Designing a nanobody against a DUF2249 domain

The target is a DUF2249 domain-containing protein from an Alphaproteobacteria bacterium, and the sequence may cover only one domain of it. The site is largely helical, with a nonpolar patch flanked by prolines and glutamates.

Target sequence: MTIEAQISTGEDGRPRINTIGMEPPGPFVAIMGWIEANPDATEVIVSLERDPVYLFPELNEIDWDWDYLNEAPGNIELHLKRLSA

Starting nanobody (VHH): EVQLLESGGGLVQPGGSLRLSCAASGRNARVNYMGWFRQAPGKGREFVATIMRVFGPTYYGDSVKGRFTISRDNSKNTAYLQMNSLRAEDTAVYYCAATKRYLFTVTRPEEYDYWGQGTQVTVSS

Co-folded model of the target and the binder:
Amino acid sequence: MTIEAQISTGEDGRPRINTIGMEPPGPFVAIMGWIEANPDATEVIVSLERDPVYLFPELNEIDWDWDYLNEAPGNIELHLKRLSA
Amino acid sequence: EVQLLESGGGLVQPGGSLRLSCAASGRNARVNYMGWFRQAPGKGREFVATIMRVFGPTYYGDSVKGRFTISRDNSKNTAYLQMNSLRAEDTAVYYCAATKRYLFTVTRPEEYDYWGQGTQVTVSS
Repeated sequence: MTIEAQISTGEDGRPRINTIGMEPPGPFVAIMGWIEANPDATEVIVSLERDPVYLFPELNEIDWDWDYLNEAPGNIELHLKRLSA
Repeated sequence: EVQLLESGGGLVQPGGSLRLSCAASGRNARVNYMGWFRQAPGKGREFVATIMRVFGPTYYGDSVKGRFTISRDNSKNTAYLQMNSLRAEDTAVYYCAATKRYLFTVTRPEEYDYWGQGTQVTVSS
């Protein structure tokens, strides 16, 4: 638990969460915690080492969706999007 | 409002066992962590154990590792603490605690939003 997620804004203006280097459940906590702390946010790009299968049901519960931008093992990238109400 | 309903305390001899239960109820009672802290007379609240709803990881205080086991039945929104090989120093009021937050640090009482009334566990010959 010594590695924390890196939060940044990309050159495209989109928020980014880099969880590479974190052990489970660290990436999950970082992503879900960020969404909780940013209730006005509509999207975020996340980087992960492992396919985050446990994340997707939790995103559904809060009306967020996802697309893979990269599926390479060890370097997965997701575009998370809040579904419009 | 989440309410925590505790049971299972009591008096037991050293080396004995007890099982504590904590059920979360109320509107929106789906919590991300459920666990226990304990408080002996004259001491602060000590972290005992907690379990995460997602993934199911468990976390234990150093003084109870190997002797206590925390588990959760998500269909009943209930956590259980099996306490084996009990010692006099385990004597305390045990408080169930829960939070809806996503936590990196799970061992601090200030991170938990909901608390039970506490149940006495007394280990005495």

Numbering runs sequentially along each chain, not by an antibody scheme. All structures and outcomes are predictions, with no experiment behind them.

At the start, binder R30 (CDR1) forms salt bridges with target E58 and E61, and binder R53 (CDR2) with E58. CDR2 residues M52, V54 and F55 gather around target F28, while CDR3 residues Y102 and F104 cover the target from M22 to G33. Each candidate mutates the best binder so far, called the baseline, and is compared with it.

1. With V54F/Y102W/L103I, the modelled interaction gets weaker. Binder V54 and Y102 both rest against target F28 in the baseline, while L103 only grazes target V29. Enlarging two residues around the same ring may crowd it, but the candidate has no reliable pose in which to check this.

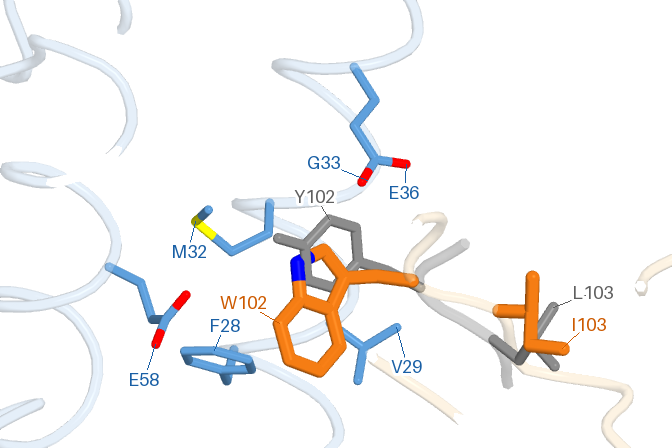
Y102W and L103I near target F28, V29 and M32, with old side chains in gray, new ones in orange and target residues in blue. Each close-up shows one of several predicted models, with close polar atoms joined by dashes; the text goes by what most predictions agree on, which may be fewer bonds.

2. L103E/F104L/Y112F, all in CDR3, has a strongly negative predicted effect, and the binder cannot be placed with confidence. Leucine may cover less of target M22, G26, V29 and A30 than the F104 ring does, and E103 brings a charge near nonpolar V29. Binder Y112 has no lasting contact to lose.

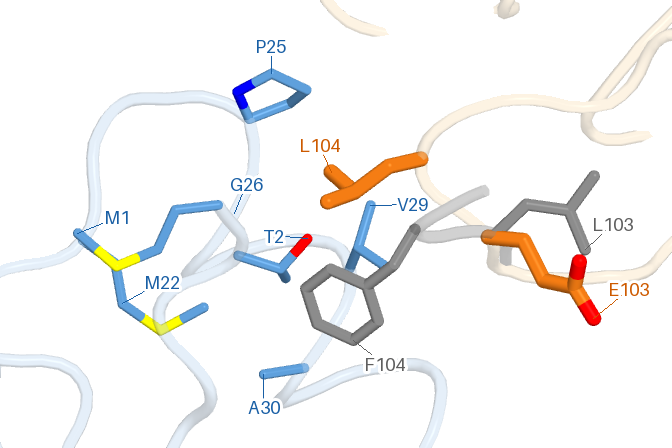
F104L and L103E with target M22, G26, V29 and A30.

3. F55M is superior by the score and becomes the baseline. In CDR2, methionine touches the same target residues as phenylalanine: P25, F28 and Y54. The contacts therefore do not explain the gain, though a flexible nonpolar chain may fit among these rings more easily than another rigid ring.

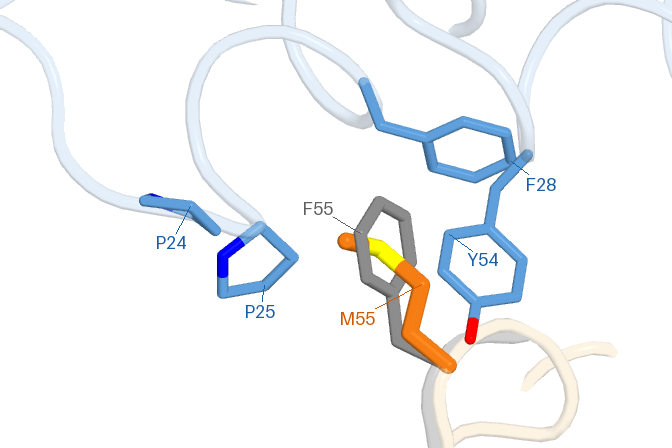
F55M among target P24, P25, F28 and Y54.

4. The modelled interface deteriorates with M55F/F104L/T107I. The restored F55 adds target P24 to its partners, yet it undoes the previous gain. Binder L104 keeps only target V29 of the patch that phenylalanine covers, and position 107 makes no steady contact either way. Both the reversal and the lost packing may contribute.

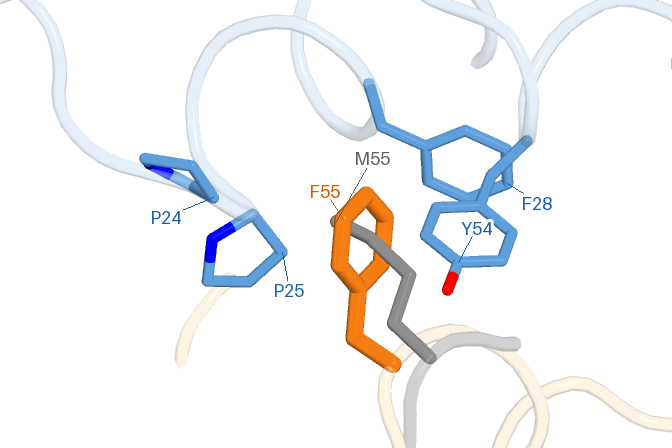
M55F beside target P24, P25, F28 and Y54.

5. R53F/K100G/R101I makes the modelled interaction much weaker, leaving no trustworthy pose. Phenylalanine cannot replace the salt bridge from binder R53 to target E58, and K100 and R101 of CDR3 lie at the fringe of target E36. Removing three positive charges facing an acidic surface is a plausible cause.

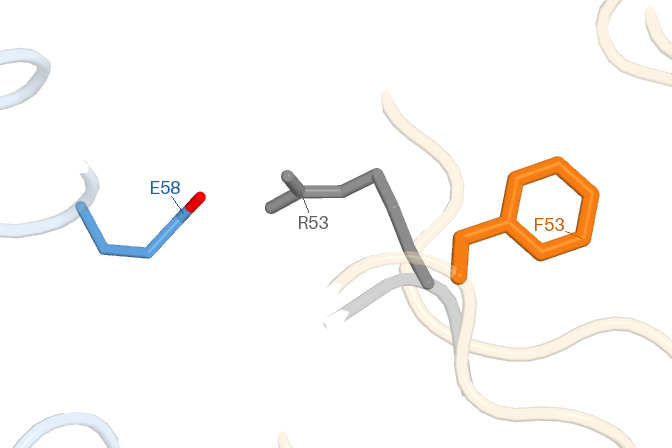
R53F and target E58.

6. For L103K alone, the predicted effect is strongly negative. Lysine, like leucine, only brushes target V29, and the neighboring binder Y102 loses its packing on target G33. Such small contact changes hardly explain so large a loss. Leucine may help shape CDR3, or a charge may be poorly tolerated here.

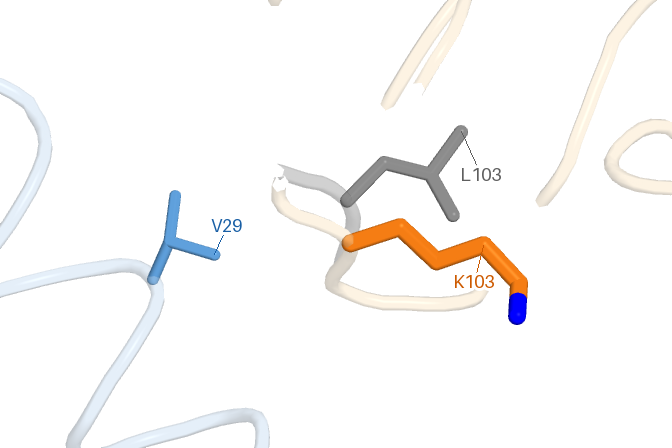
L103K next to target V29.

7. Y33W/R101G/F104T is inferior by the score. Binder T104 gives up phenylalanine's patch, instead packing on target I3 and forming backbone hydrogen bonds with T2 and I3. Binder W33 loses tyrosine's faint touch on target V29, while position 101 stays marginal to target E36. Binder M52 gains target V29 and binder Y59 gains target M1, but new contacts need not repay those surrendered.

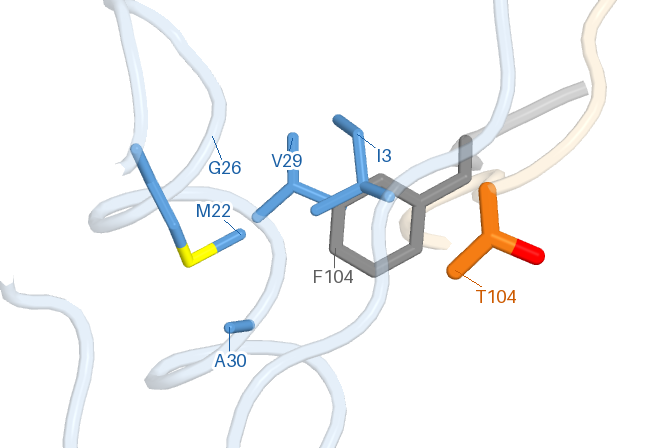
F104T with target I3, M22, G26, V29 and A30.

8. The modelled interface improves with M52L/P57A/K100S, which is carried forward. In CDR2, L52 keeps target P25 but lets go of F28, and A57 packs on P25 as proline did. Binder S100, like lysine, scarcely reaches target E36. Elsewhere, binder Y102 trades packing on target G33 for a backbone hydrogen bond to E36, and binder F104 leaves target M22 and G26 and gains I3. The benefit may come from this resettling of CDR3, but no single mutation can be credited.

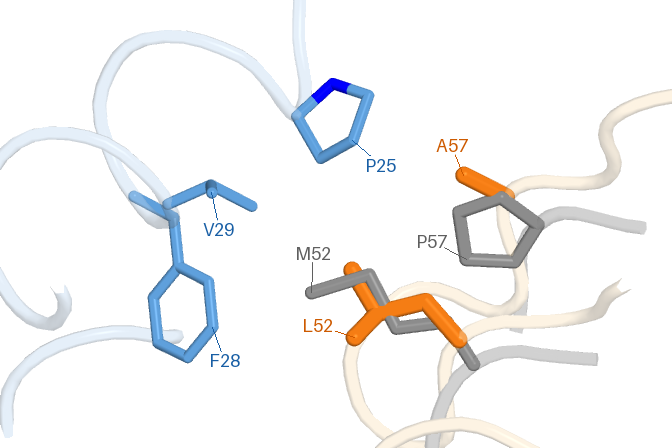
M52L and P57A near target P25, F28 and V29.

9. Y33N/S100R/Y102H is far inferior by the score, and its placement is uncertain. Binder Y33 and S100 are peripheral, whereas Y102 lies on target F28 and M32 and bonds through its backbone to E36. The smaller, more polar histidine may cover that surface poorly, although the other mutations could matter too.

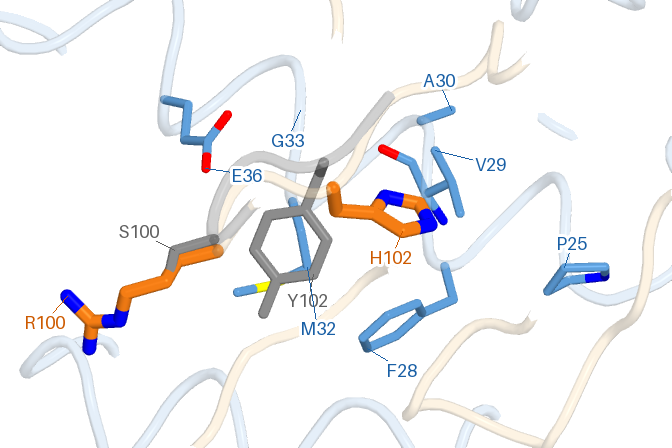
Y102H and S100R, overlaid on the earlier pose, near target F28, M32 and E36.

10. After L52I/Y59P/Y102V, the modelled interaction is much weaker and no dependable pose emerges. Isoleucine changes the branching of a side chain that rests on target P25. Proline, replacing a tyrosine that just reaches P25, may distort the CDR2 strand, and valine removes the ring lying on target F28 and M32.

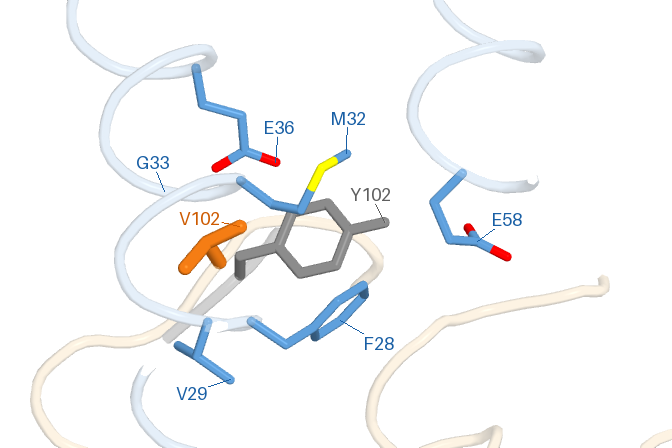
Y102V, overlaid on the earlier pose, with target F28, M32 and E36.

11. The modelled interface deteriorates sharply with R53H/R101Y/L103V. Histidine, shorter and mostly uncharged, loses the salt bridge from position 53 to target E58. Binder R30 also loses its bridge to target E61, and binder F104 comes off target I3. Positions 101 and 103 remain marginal, so the broken charge pairs are the likeliest explanation.

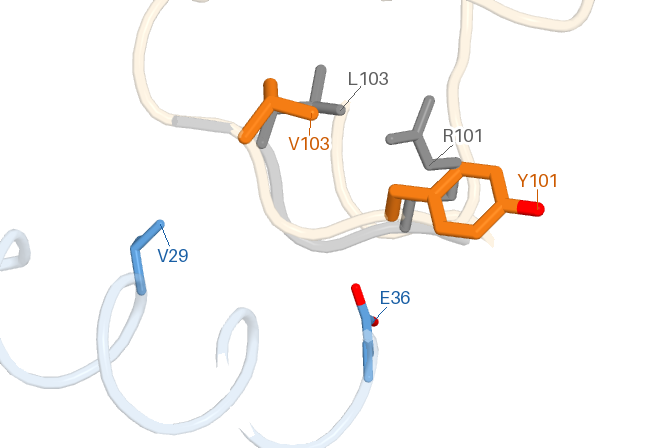
L103V and R101Y beside target V29 and E36.

12. Y59K/Y102I/L103F has a large negative predicted effect. Binder I102 keeps tyrosine's packing and backbone hydrogen bond, and even adds target V29 and G33. Binder K59 loses the light touch on target P25, F103 merely skims target V29 and E36, and binder F104 exchanges target I3 for V29 and A30. The contacts give no clear reason for the size of the loss; touching more residues need not mean fitting better.

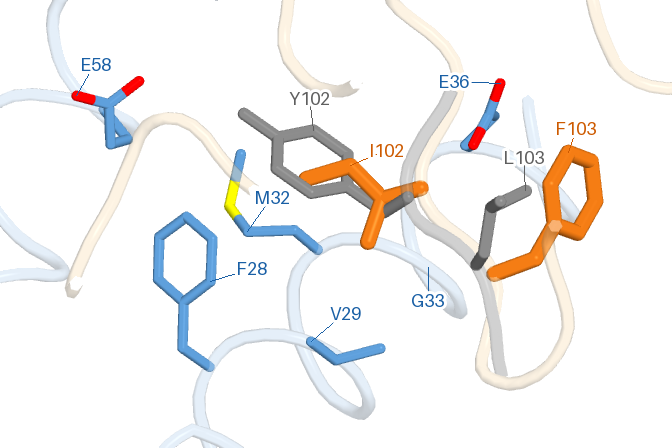
Y102I and L103F with target F28, V29, M32, G33 and E36.

13. Y59T on its own weakens the modelled interaction. Threonine loses tyrosine's slight contact with target P25, and binder F104 again moves from target I3 to V29 and A30. Since both this candidate and the last replace Y59, its ring may help set how the binder sits, despite little direct contact.

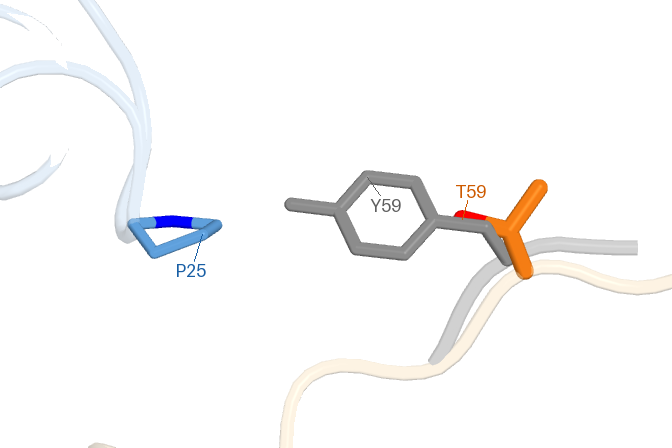
Y59T and target P25.

14. The predicted effect of Y33L/L52D/R53Q is strongly negative, with no convincing pose. Aspartate puts a charge where binder L52 meets nonpolar target P25, and neutral glutamine cannot form a salt bridge with target E58. Either could be costly, as could losing binder Y33 at the edge of target V29.

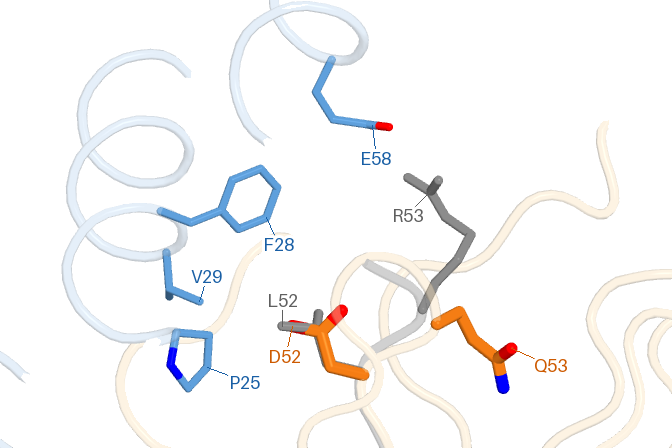
L52D and R53Q, overlaid on the earlier pose, near target P25, F28 and E58.

15. V31T leaves the modelled interface essentially unchanged and is not adopted. Neither residue at this CDR1 position contacts the target steadily, and their similar shapes probably make the exchange easy to accommodate.

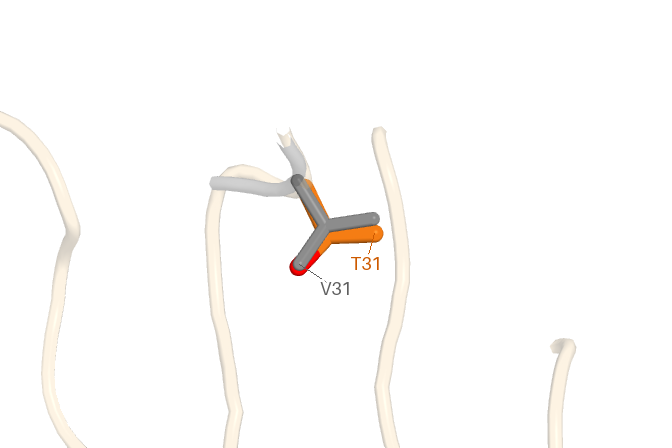
V31T, with no target residue close enough to be drawn.

16. With R30M/R53N/Y102N, the modelled interaction gets far weaker, and the binder's position is unresolved. The mutations remove the arginines paired with target E61 and E58, along with the ring on target F28 and M32. Charge pairing and nonpolar cover are removed together, so their costs cannot be separated.

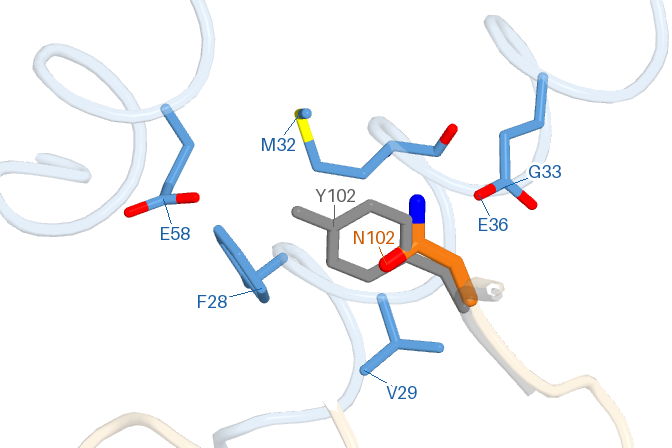
Y102N, overlaid on the earlier pose, among target F28, M32, E36 and E58.

17. N28D/T107V/R108P has a positive predicted effect and gives the new baseline. In CDR3, V107 packs on target M1, where threonine made no steady contact, and binder V106 and framework residue F47 join it. Replacing a hydroxyl with a methyl suits a methionine partner. Binder positions 28 and 108 make no lasting contact before or after, though proline may stiffen CDR3. The individual contributions remain unknown.

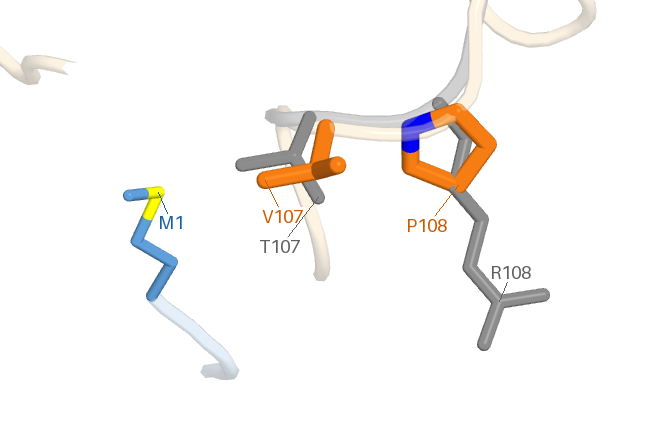
T107V and R108P with target M1.

18. V54F/S100N/Y102E is much inferior by the score and yields no credible pose. In the baseline, binder V54 fits against target F28, Y54 and E58, where phenylalanine may be too bulky. Binder Y102 packs on target F28 and M32 and hydrogen-bonds to E36 and E58, so glutamate would lose the ring and face like charges. Position 100 has been peripheral.

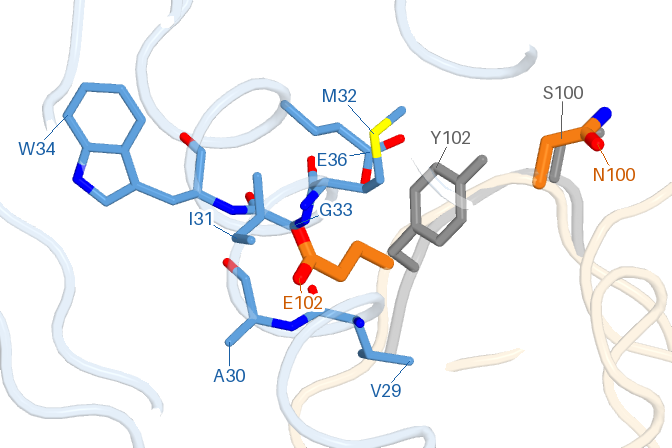
Y102E and S100N, overlaid on the earlier pose, near target V29, M32, G33 and E36.

The best design is candidate 17, carrying N28D/M52L/F55M/P57A/K100S/T107V/R108P. It is far superior to the start by the score, and its predicted interface is moderately confident.

Final sequence: EVQLLESGGGLVQPGGSLRLSCAASGRDARVNYMGWFRQAPGKGREFVATILRVMGATYYGDSVKGRFTISRDNSKNTAYLQMNSLRAEDTAVYYCAATSRYLFTVVPPEEYDYWGQGTQVTVSS

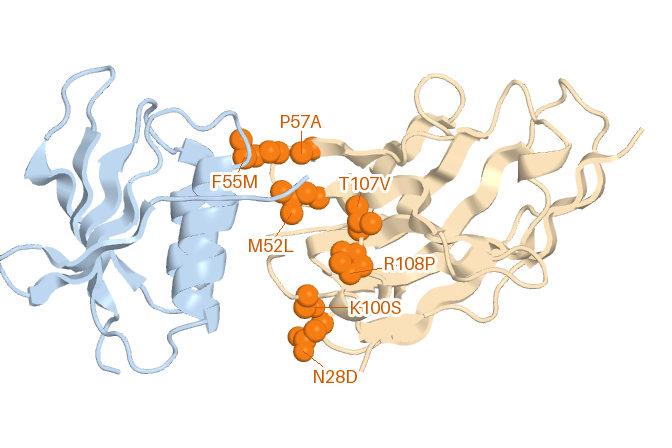
The final complex, with the target in pale blue, the binder in pale orange and side chains that differ from the start as orange spheres.

The predictions favor nonpolar cover for target P24, P25, F28 and Y54, supplied by binder L52, V54, M55 and A57. Of these choices, only methionine over phenylalanine at 55 is isolated. They also favor tyrosine at binder 102, covering target F28 and M32 and hydrogen-bonding to E36 and E58, and phenylalanine at 104, which ends up against target I3 and G33 with a backbone bond to I3. Binder F47, Y59, V106 and V107 give target M1 a nonpolar surround, while arginines at binder 30 and 53 pair with target E61 and E58.

The clearest mutations to avoid are L103K and Y59T, each unfavorable alone despite little direct contact. Every candidate that replaces R53, Y102 or F104, or enlarges V54, also fares worse, though always with other mutations present. Overall, the predictions favor close nonpolar packing at the center of the site, with positive charges placed to meet the glutamates at its edge.